Shaping a minibinder against a Nocardiopsis Mrr domain protein

The target is a Nocardiopsis protein containing a type IV restriction endonuclease Mrr domain, and the sequence used may be just one domain of it.

Target sequence: MTELTQAPSGHPTPPVLKMIEALSTECGTRLSPHRFTLPGGVRVGIDGADRDPPRVLVQATRASGRVKSAHRNKVIADAFKLAWLRDSHFPDATLILALSPDLSPLLSQGSWLSAALEQRRIQAILVDDRGGSTPHDIPP

The site centers on a target helix carrying the nonpolar I76, A77, F80 and W84, along with the polar R72, N73, K74 and K81. On one side lies a helical stretch running from W112 to R120, and on the other a strand containing V42, R43 and V44, with R35 nearby. The binder is a helical miniprotein of 81 residues.

Starting design: SKDLKKLLEKFGGKLFPFGLFDGEKYYLLYAILFLIMSGIIKTKEDFEKAFEEMKKELADDDDDHEEEYKATEELKKEYFQ

Predicted structure:
């Protein structure tokens, strides 16, 4: 049980958990949801991290079909969350933004989002959340 | 930084009642903060342009975004004073 009573709204969904599991295999590092308690008692939930303190921090967004503004805003907010955590508390952490394949248009060359992610050294990785008997898939 | 850490400390309890970044309701605010952190928003004019574009994108959404817009206006006042 990762929560004591009423779970916070930031708990990863099952599709996101599958993405974290797939990424764990790719990275060769066990990633699982973490909650970090920062100085002052502030709590931050992270979809995937390897340990406390973390060397890897992951936030994941799953979308299927048409990308809506809410998906883009979540991706950007996750990027801020990762960058803030690294800059303020975990300066050596590797930052990964895991996106389902339908979100790939957000990373088009020349976009302000791509430029910002590169400048902040956040790795954007396309991750399929399908498990089971699916053949080898390479995100586009 | 003028200072995203100080800004988050000031707004944290008001904008993130369940902990930092746990409220899906404020993703616009977080997105604006990321653009500031990344140097894409440098001036008040940059802020206003980005904010207006994002509001247009959310306008075809059924959800009420008024608290999010208010919080973003407060961020503008605090950051550019």
């Amino acid at each position: 049980m990762t929560e004591l009573t009423q779970a916070p709204s930031g708990h990863p969904t099952p599709p996101v958990l599958k993405m974290i599991e797939a990424l764990s295999t790719e990275c060769g590092t066990r990633l699982s949801p973490h909650r970090f308690t920062l100085p002052g008692g502030v709590r931050v939930g992270i979809d995937g991290a390897d340990r406390d303190p973390p060397r890897v921090l992951v936030q994941a967004t799953r979308a299927s079909g048409r990308v809506k503004s809410a998906h883009r805003n979540k991706v950007i907010a996750d990027a801020f969350k990762l960058a803030w955590l690294r800059d303020s508390h975990f300066p050596d952490a590797t930052l990964i933004l895991a996106l389902s394949p339908d979100l790939s248009p957000l990373l088009s060359q020349g976009s302000w989002l791509s430029a910002a992610l590169e400048q902040r050294r956040i790795q954007a990785i396309l991750v399929d959340d399908r498990g089971g008997s699916t053949p080898h898939d390479i995100p586009p | 930084s003028k200072d995203l850490k100080k800004l988050l400390e000031k707004f944290g309890g008001k904008l993130f009642p369940f902990g930092l970044f746990d409220g899906e309701k404020y993703y616009l605010l977080y997105a604006i903060l990321f653009l500031i952190m990344s140097g894409i928003i440098k001036t008040k004019e940059d802020f206003e342009k980005a904010f207006e574009e994002m509001k247009k994108e959310l306008a075809d959404d059924d959800d009420d975004h008024e608290e999010e817009y208010k919080a973003t206006e407060e961020l503008k006042k605090e950051y550019f004073q």

The binder's second helix lays F34 and M37 against the target's F80 and its neighbors, while a binder loop meets the strand through L20. All structures and outcomes here are computed predictions, and none is a laboratory measurement. Each variant is compared with the baseline, the best design up to that point. Swaps always refer to the binder.

The variant G12L/F21P/Y27D/M54F is flagged for a large predicted affinity gain. In the binder's first helix, L12 reaches the target's F80 and W84, where glycine made no lasting contact. In its third helix, F54 newly meets the target's N73. The loop residue P21 gives up the phenylalanine's contacts with the target's F80 and W84 and only grazes K81. In the second helix, D27 keeps the tyrosine's neighbors, the target's N73, K74 and A77. Leucine suits an aromatic patch, and aspartate may suit the nearby lysine, but neither can be credited separately. All four swaps enter the baseline.

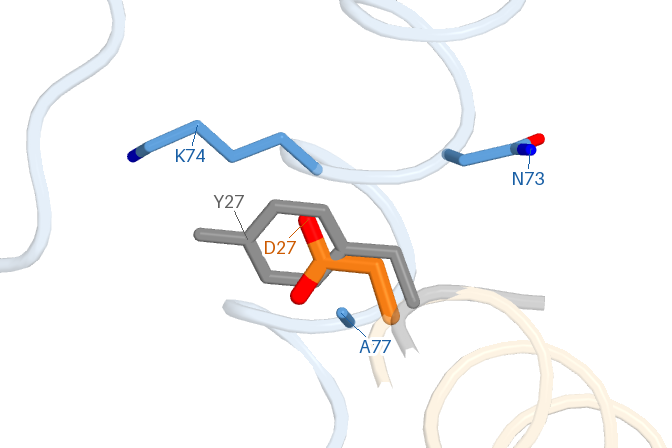
Y27D beside the target's N73, K74 and A77, with the old side chain gray, the new one orange and target residues blue. Throughout, dashed lines are the polar contacts of just the one model drawn; the discussion ignores those that don't recur across predictions.

The E57H/L58T variant is predicted to bind about as well as the baseline. In the third helix, H57 trades the glutamate's salt bridge with the target's R72 for contact with its S69, including a backbone hydrogen bond. T58, like the leucine, only brushes the target's S69 and N73. The salt bridge therefore seems replaceable, and the baseline stands.

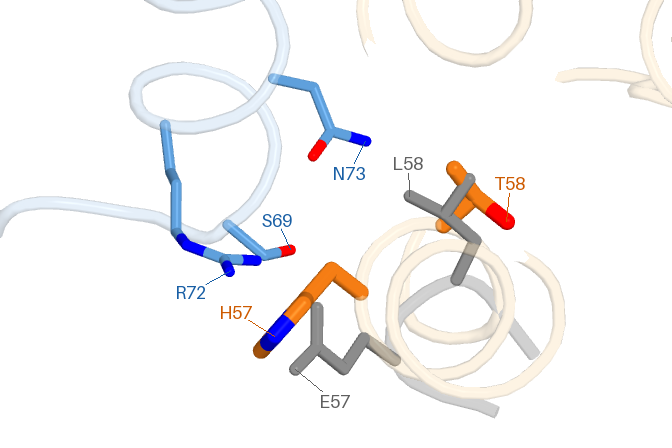
E57H and L58T with the target's S69, R72 and N73.

With D22E/E57I in place, predicted binding is weaker. The binder's loop residue D22 had a salt bridge with the target's R35 and a hydrogen bond to the backbone of its G10. The longer glutamate makes neither and merely rests against the target's S9 and G10. I57 meets the target's S69 and N73 but cannot pair with R72. Since histidine was tolerated at 57, suspicion leans toward D22E, although isoleucine may carry its own cost. Both are dropped.

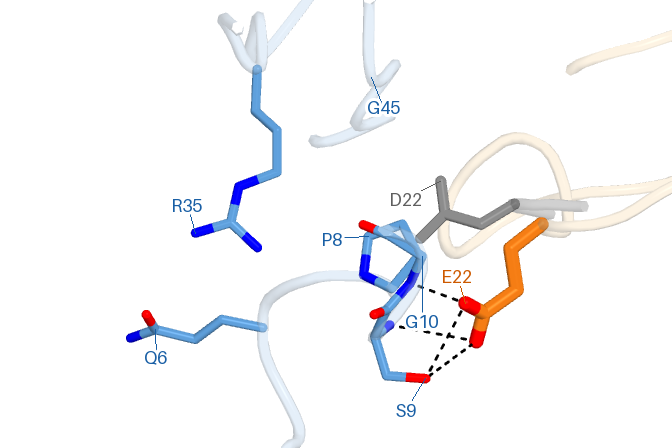
D22E among target residues including S9, G10 and R35.

K76E probably leaves affinity unchanged, according to the prediction. This position in the binder's fourth helix has no lasting contact with the target as either lysine or glutamate, which may be why reversing its charge matters little. The swap is not kept.

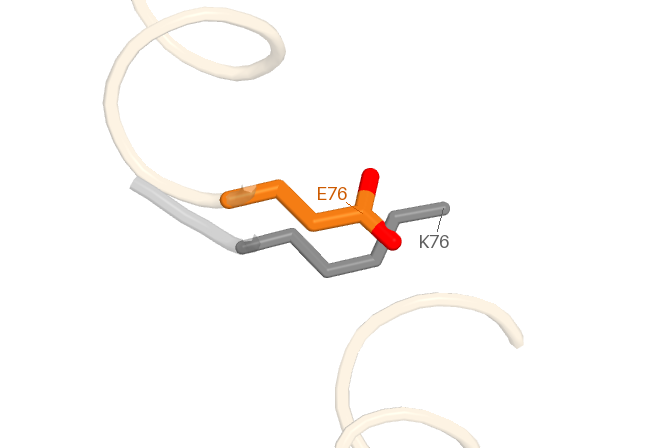
K76E, with no target residue near enough to draw.

The E53F variant is expected to be about as good a binder as the baseline. The glutamate, in the third helix, made no regular contact, whereas the phenylalanine lies against the target's R72. Aromatic rings can associate favorably with arginine, but the added contact brings no evident benefit here. The baseline is unchanged.

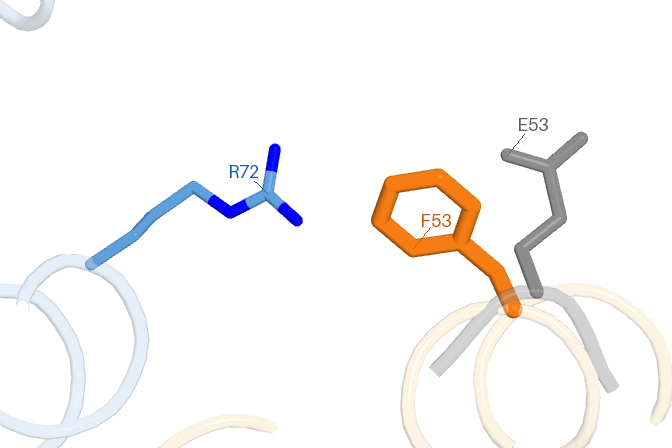
E53F next to the target's R72.

With A50I, modelled binding is stronger. Neither residue at this third-helix position holds a contact with the target, and the binder's F54 actually loses its contact with the target's N73, so the contacts do not explain the gain. The larger side chain might help the binder's own helices fit together, but that is conjecture. A50I joins the baseline.

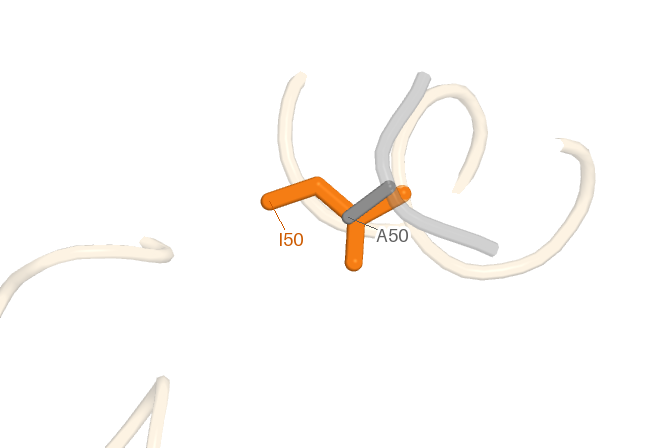
A50I, with no target residue within drawing range.

For E9Q/F18Y/L20V/L35P, the prediction flags a loss of affinity. The binder's L20 lay against the target's V42, V44 and W84 and shared a backbone hydrogen bond with R43. The shorter valine retains only V42. Y18, in the same loop, picks up a backbone hydrogen bond to the target's R43, and Q9 in the first helix skims the target's P39. P35 still meets the target's W112, but proline may strain the second helix. Either that strain or the thinner contact with the strand could account for the loss. None of these is kept.

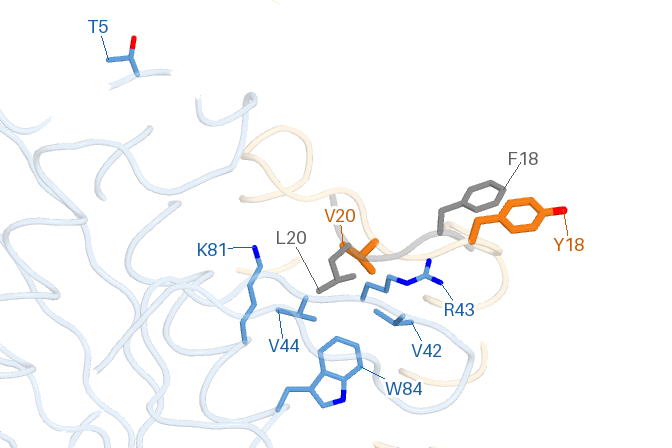
L20V and F18Y near target residues including V42, R43, V44 and W84.

The D22L/Y30Q variant is predicted to be a much worse binder. L22 touches the target's G10, R35 and G45, but its side chain cannot make the aspartate's hydrogen bond to G10 or complement the arginine's charge. In the second helix, Q30 keeps the target's A77 and F80 but loses K81, which the tyrosine reached. Both swaps plausibly hurt, one removing a polar anchor and the other a broad ring. The baseline stays.

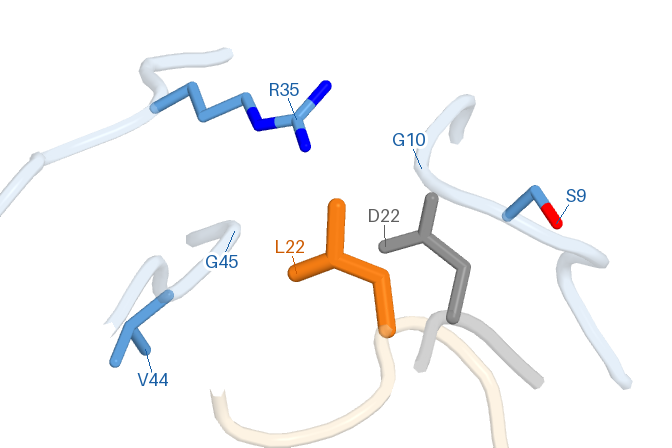
D22L with the target's S9, G10, R35, V44 and G45.

With A31I/L33Q in place, predicted binding is far weaker. The variant has no reliable modelled position on the target, so its contacts cannot be read. In the baseline, these second-helix residues meet nonpolar target surface, A31 at I76 and L33 at F80. Isoleucine may be too bulky for the first spot, or glutamine too polar for the second. The pair is discarded.

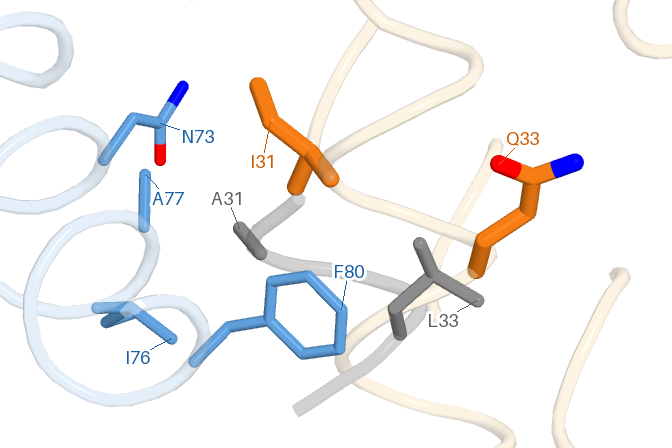
A31I and L33Q, laid onto the earlier design's pose, with the target's N73, I76, A77 and F80.

A31P alone is flagged for a large predicted loss. Proline touches more of the target than alanine did, adding N73 and A77 to I76. However, the binder's D27 loses the target's A77, though it gains a backbone hydrogen bond to N73, and the binder's Y30 loses the target's K81. Proline lacks the amide hydrogen a helix needs, so it probably distorts this central segment. Alanine stays.

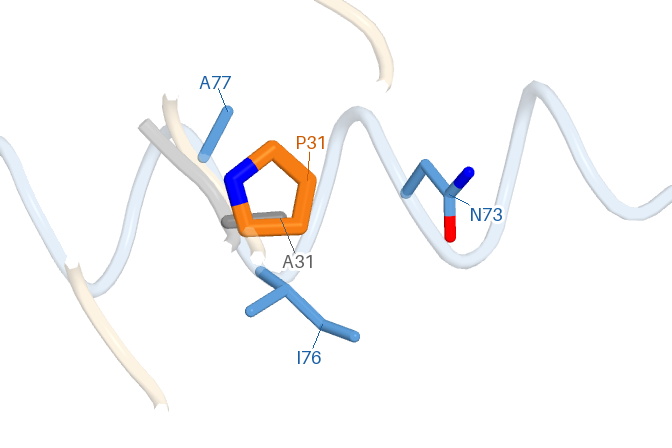
A31P against the target's N73, I76 and A77.

The M37W variant is also expected to bind much less well. The methionine, in the second helix, fits among the target's F80, A83 and R120. Tryptophan keeps these, adds W84 and D87, and makes a backbone hydrogen bond to R120, while the binder's F34 loses the target's L117. A rigid double ring may crowd a space that a flexible chain fills comfortably, so a longer contact list need not mean a better fit. Methionine is retained.

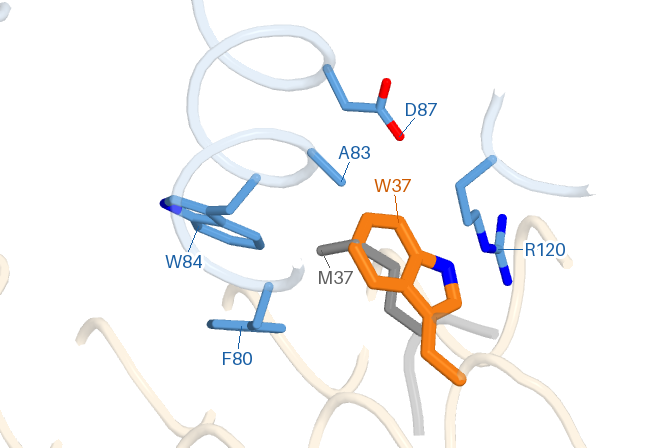
M37W with the target's F80, A83, W84, D87 and R120.

With L7F/E53F, computed binding is stronger. Position 7, in the first helix, has no lasting target contact before or after. F53 only grazes the target's R72, and the binder's F54 regains the target's N73. E53F alone was neutral earlier, which hints at L7F or the combination, although the baseline has since acquired A50I. These small contact changes offer little explanation. Both swaps are carried forward.

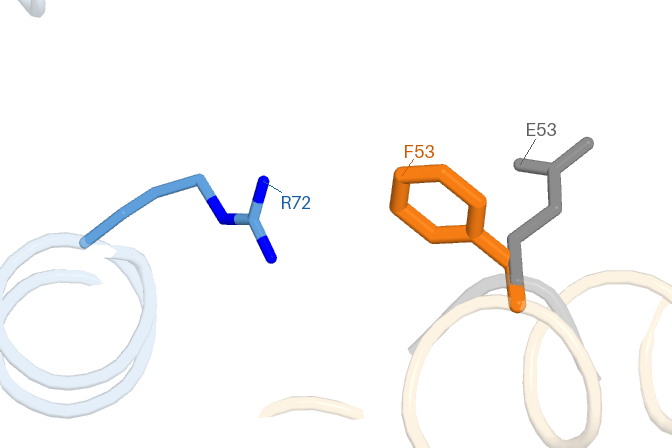
E53F and the target's R72.

A59E registers as probably neutral for predicted affinity. Neither alanine nor glutamate at this third-helix position engages the target, so the added charge presumably has no partner there. The baseline is unchanged.

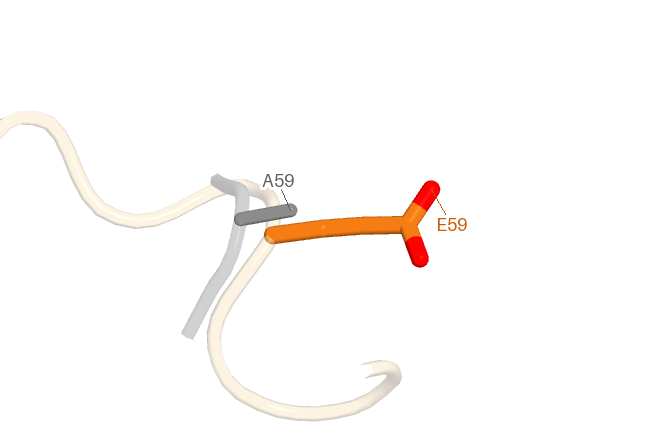
A59E, with no target residue close enough to show.

The L12I/G13E/F34N/F54N variant is predicted to be a far worse binder. The binder's F34 nestled among the target's I76, A79, F80, A116, R120 and I122. Asparagine hydrogen bonds to R120 but keeps only I76 and F80 of the nonpolar group. In the first helix, I12 and the unchanged L8 both lose the target's F80 and W84, E13 loses glycine's faint touch on the target's V42, and K5 loses its hydrogen bond to the target's D87. N54 hydrogen bonds to the target's R72 and N73. The new polar bonds apparently cannot repay so much lost hydrophobic contact, though no single swap can be blamed. All are dropped.

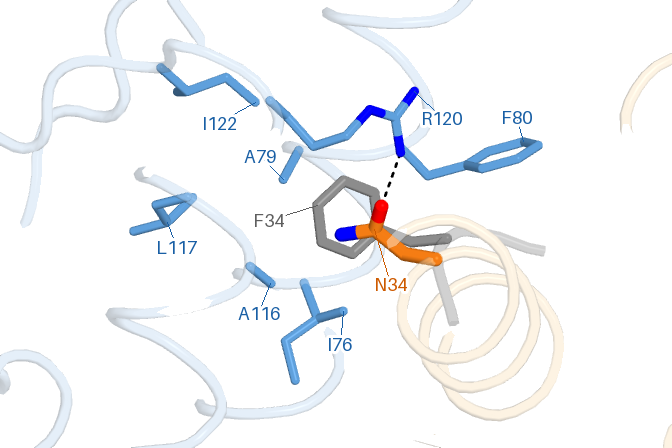
F34N amid the target's I76, A79, F80, A116, L117, R120 and I122.

With E24Q, predicted binding is about the same. This binder loop residue rests against the target's K74 in either form, suggesting that the contact does not depend on charge. The swap is not adopted.

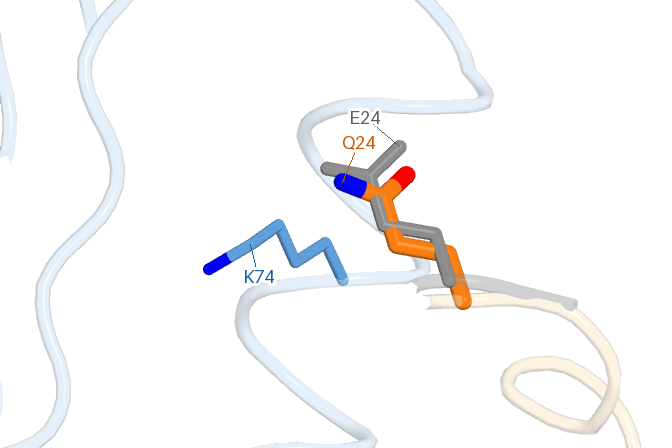
E24Q beside the target's K74.

D27Y/L33Y draws a flag for a large predicted loss. The prediction cannot place this variant with any certainty. In the baseline, D27 meets the target's K74 and A77, and L33 meets its F80. The starting design bound in the model with tyrosine at 27, and both variants that replace L33 lose a dependable placement. That points toward a need for leucine at 33, although it was never changed alone. Neither swap is kept.

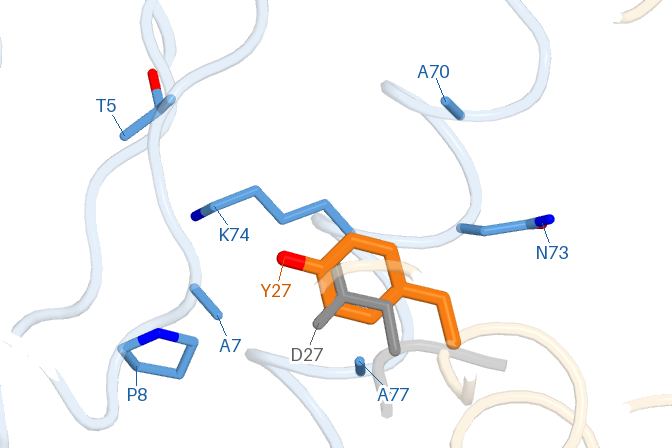
D27Y with target residues including N73, K74 and A77.

The K5R/F16Y/L35I/E57Q variant is modelled as a worse binder. R5 preserves the hydrogen bond to the backbone of the target's D87, and I35 still meets the target's W112. In the loop, Y16 loses the phenylalanine's slight contact with the target's V42, while Q57 turns the salt bridge with the target's R72 into a hydrogen bond. These modest changes do not reveal the cause, especially as that salt bridge proved replaceable earlier. The baseline stands.

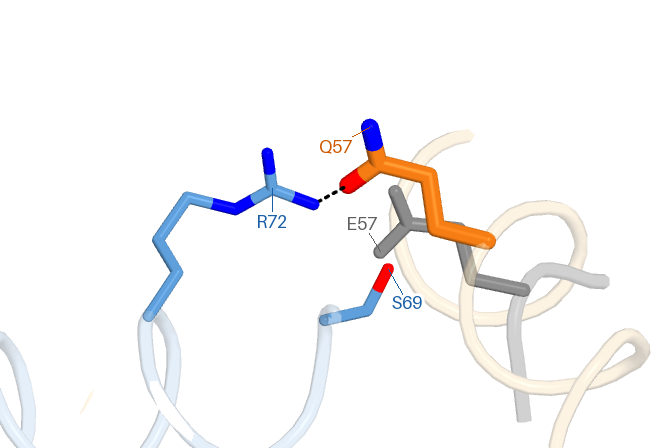
E57Q with the target's S69 and R72.

The best design overall therefore carries L7F/G12L/F21P/Y27D/A50I/E53F/M54F. It is predicted to bind far better than the starting design, with a confidently modelled interface.

Final design: SKDLKKFLEKFLGKLFPFGLPDGEKYDLLYAILFLIMSGIIKTKEDFEKIFEFFKKELADDDDDHEEEYKATEELKKEYFQ

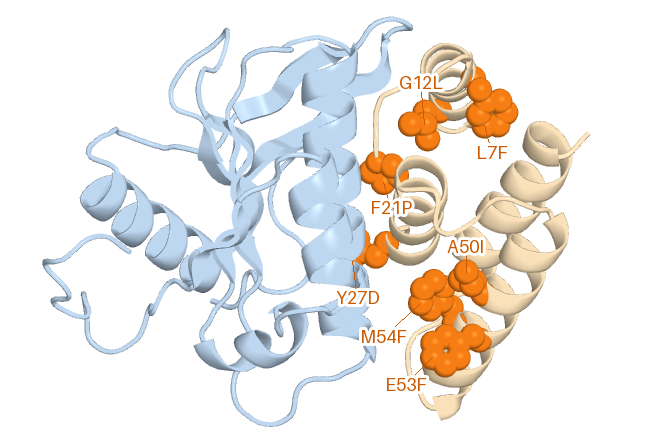
The final complex, with the target pale blue, the binder pale orange and side chains that differ from the start as orange spheres.

The predictions favor a binder that covers the target's F80 and its surroundings with well-fitted, largely nonpolar side chains. In the second helix, that means tyrosine at 30, a small alanine at 31, leucine at 33, phenylalanine at 34 and flexible methionine at 37, with L35 toward the target's W112. Binder leucines at 8 and 12 cover the target's F80 and W84, and L20 holds the strand. At the rim, the predictions favor a short acid at binder position 22, near the target's R35, while 24 and 57 accept some other polar residues. Larger hydrophobic residues at 50 and perhaps 7 appear helpful without touching the target.

The clearest things to avoid are proline at 31 and tryptophan at 37, each tested alone. Polar replacements at 30, 33 and 34, and changes to D22 or L20, also look unfavorable, though that evidence comes from combined swaps. Across the site, the predictions favor a good fit over simply adding contacts.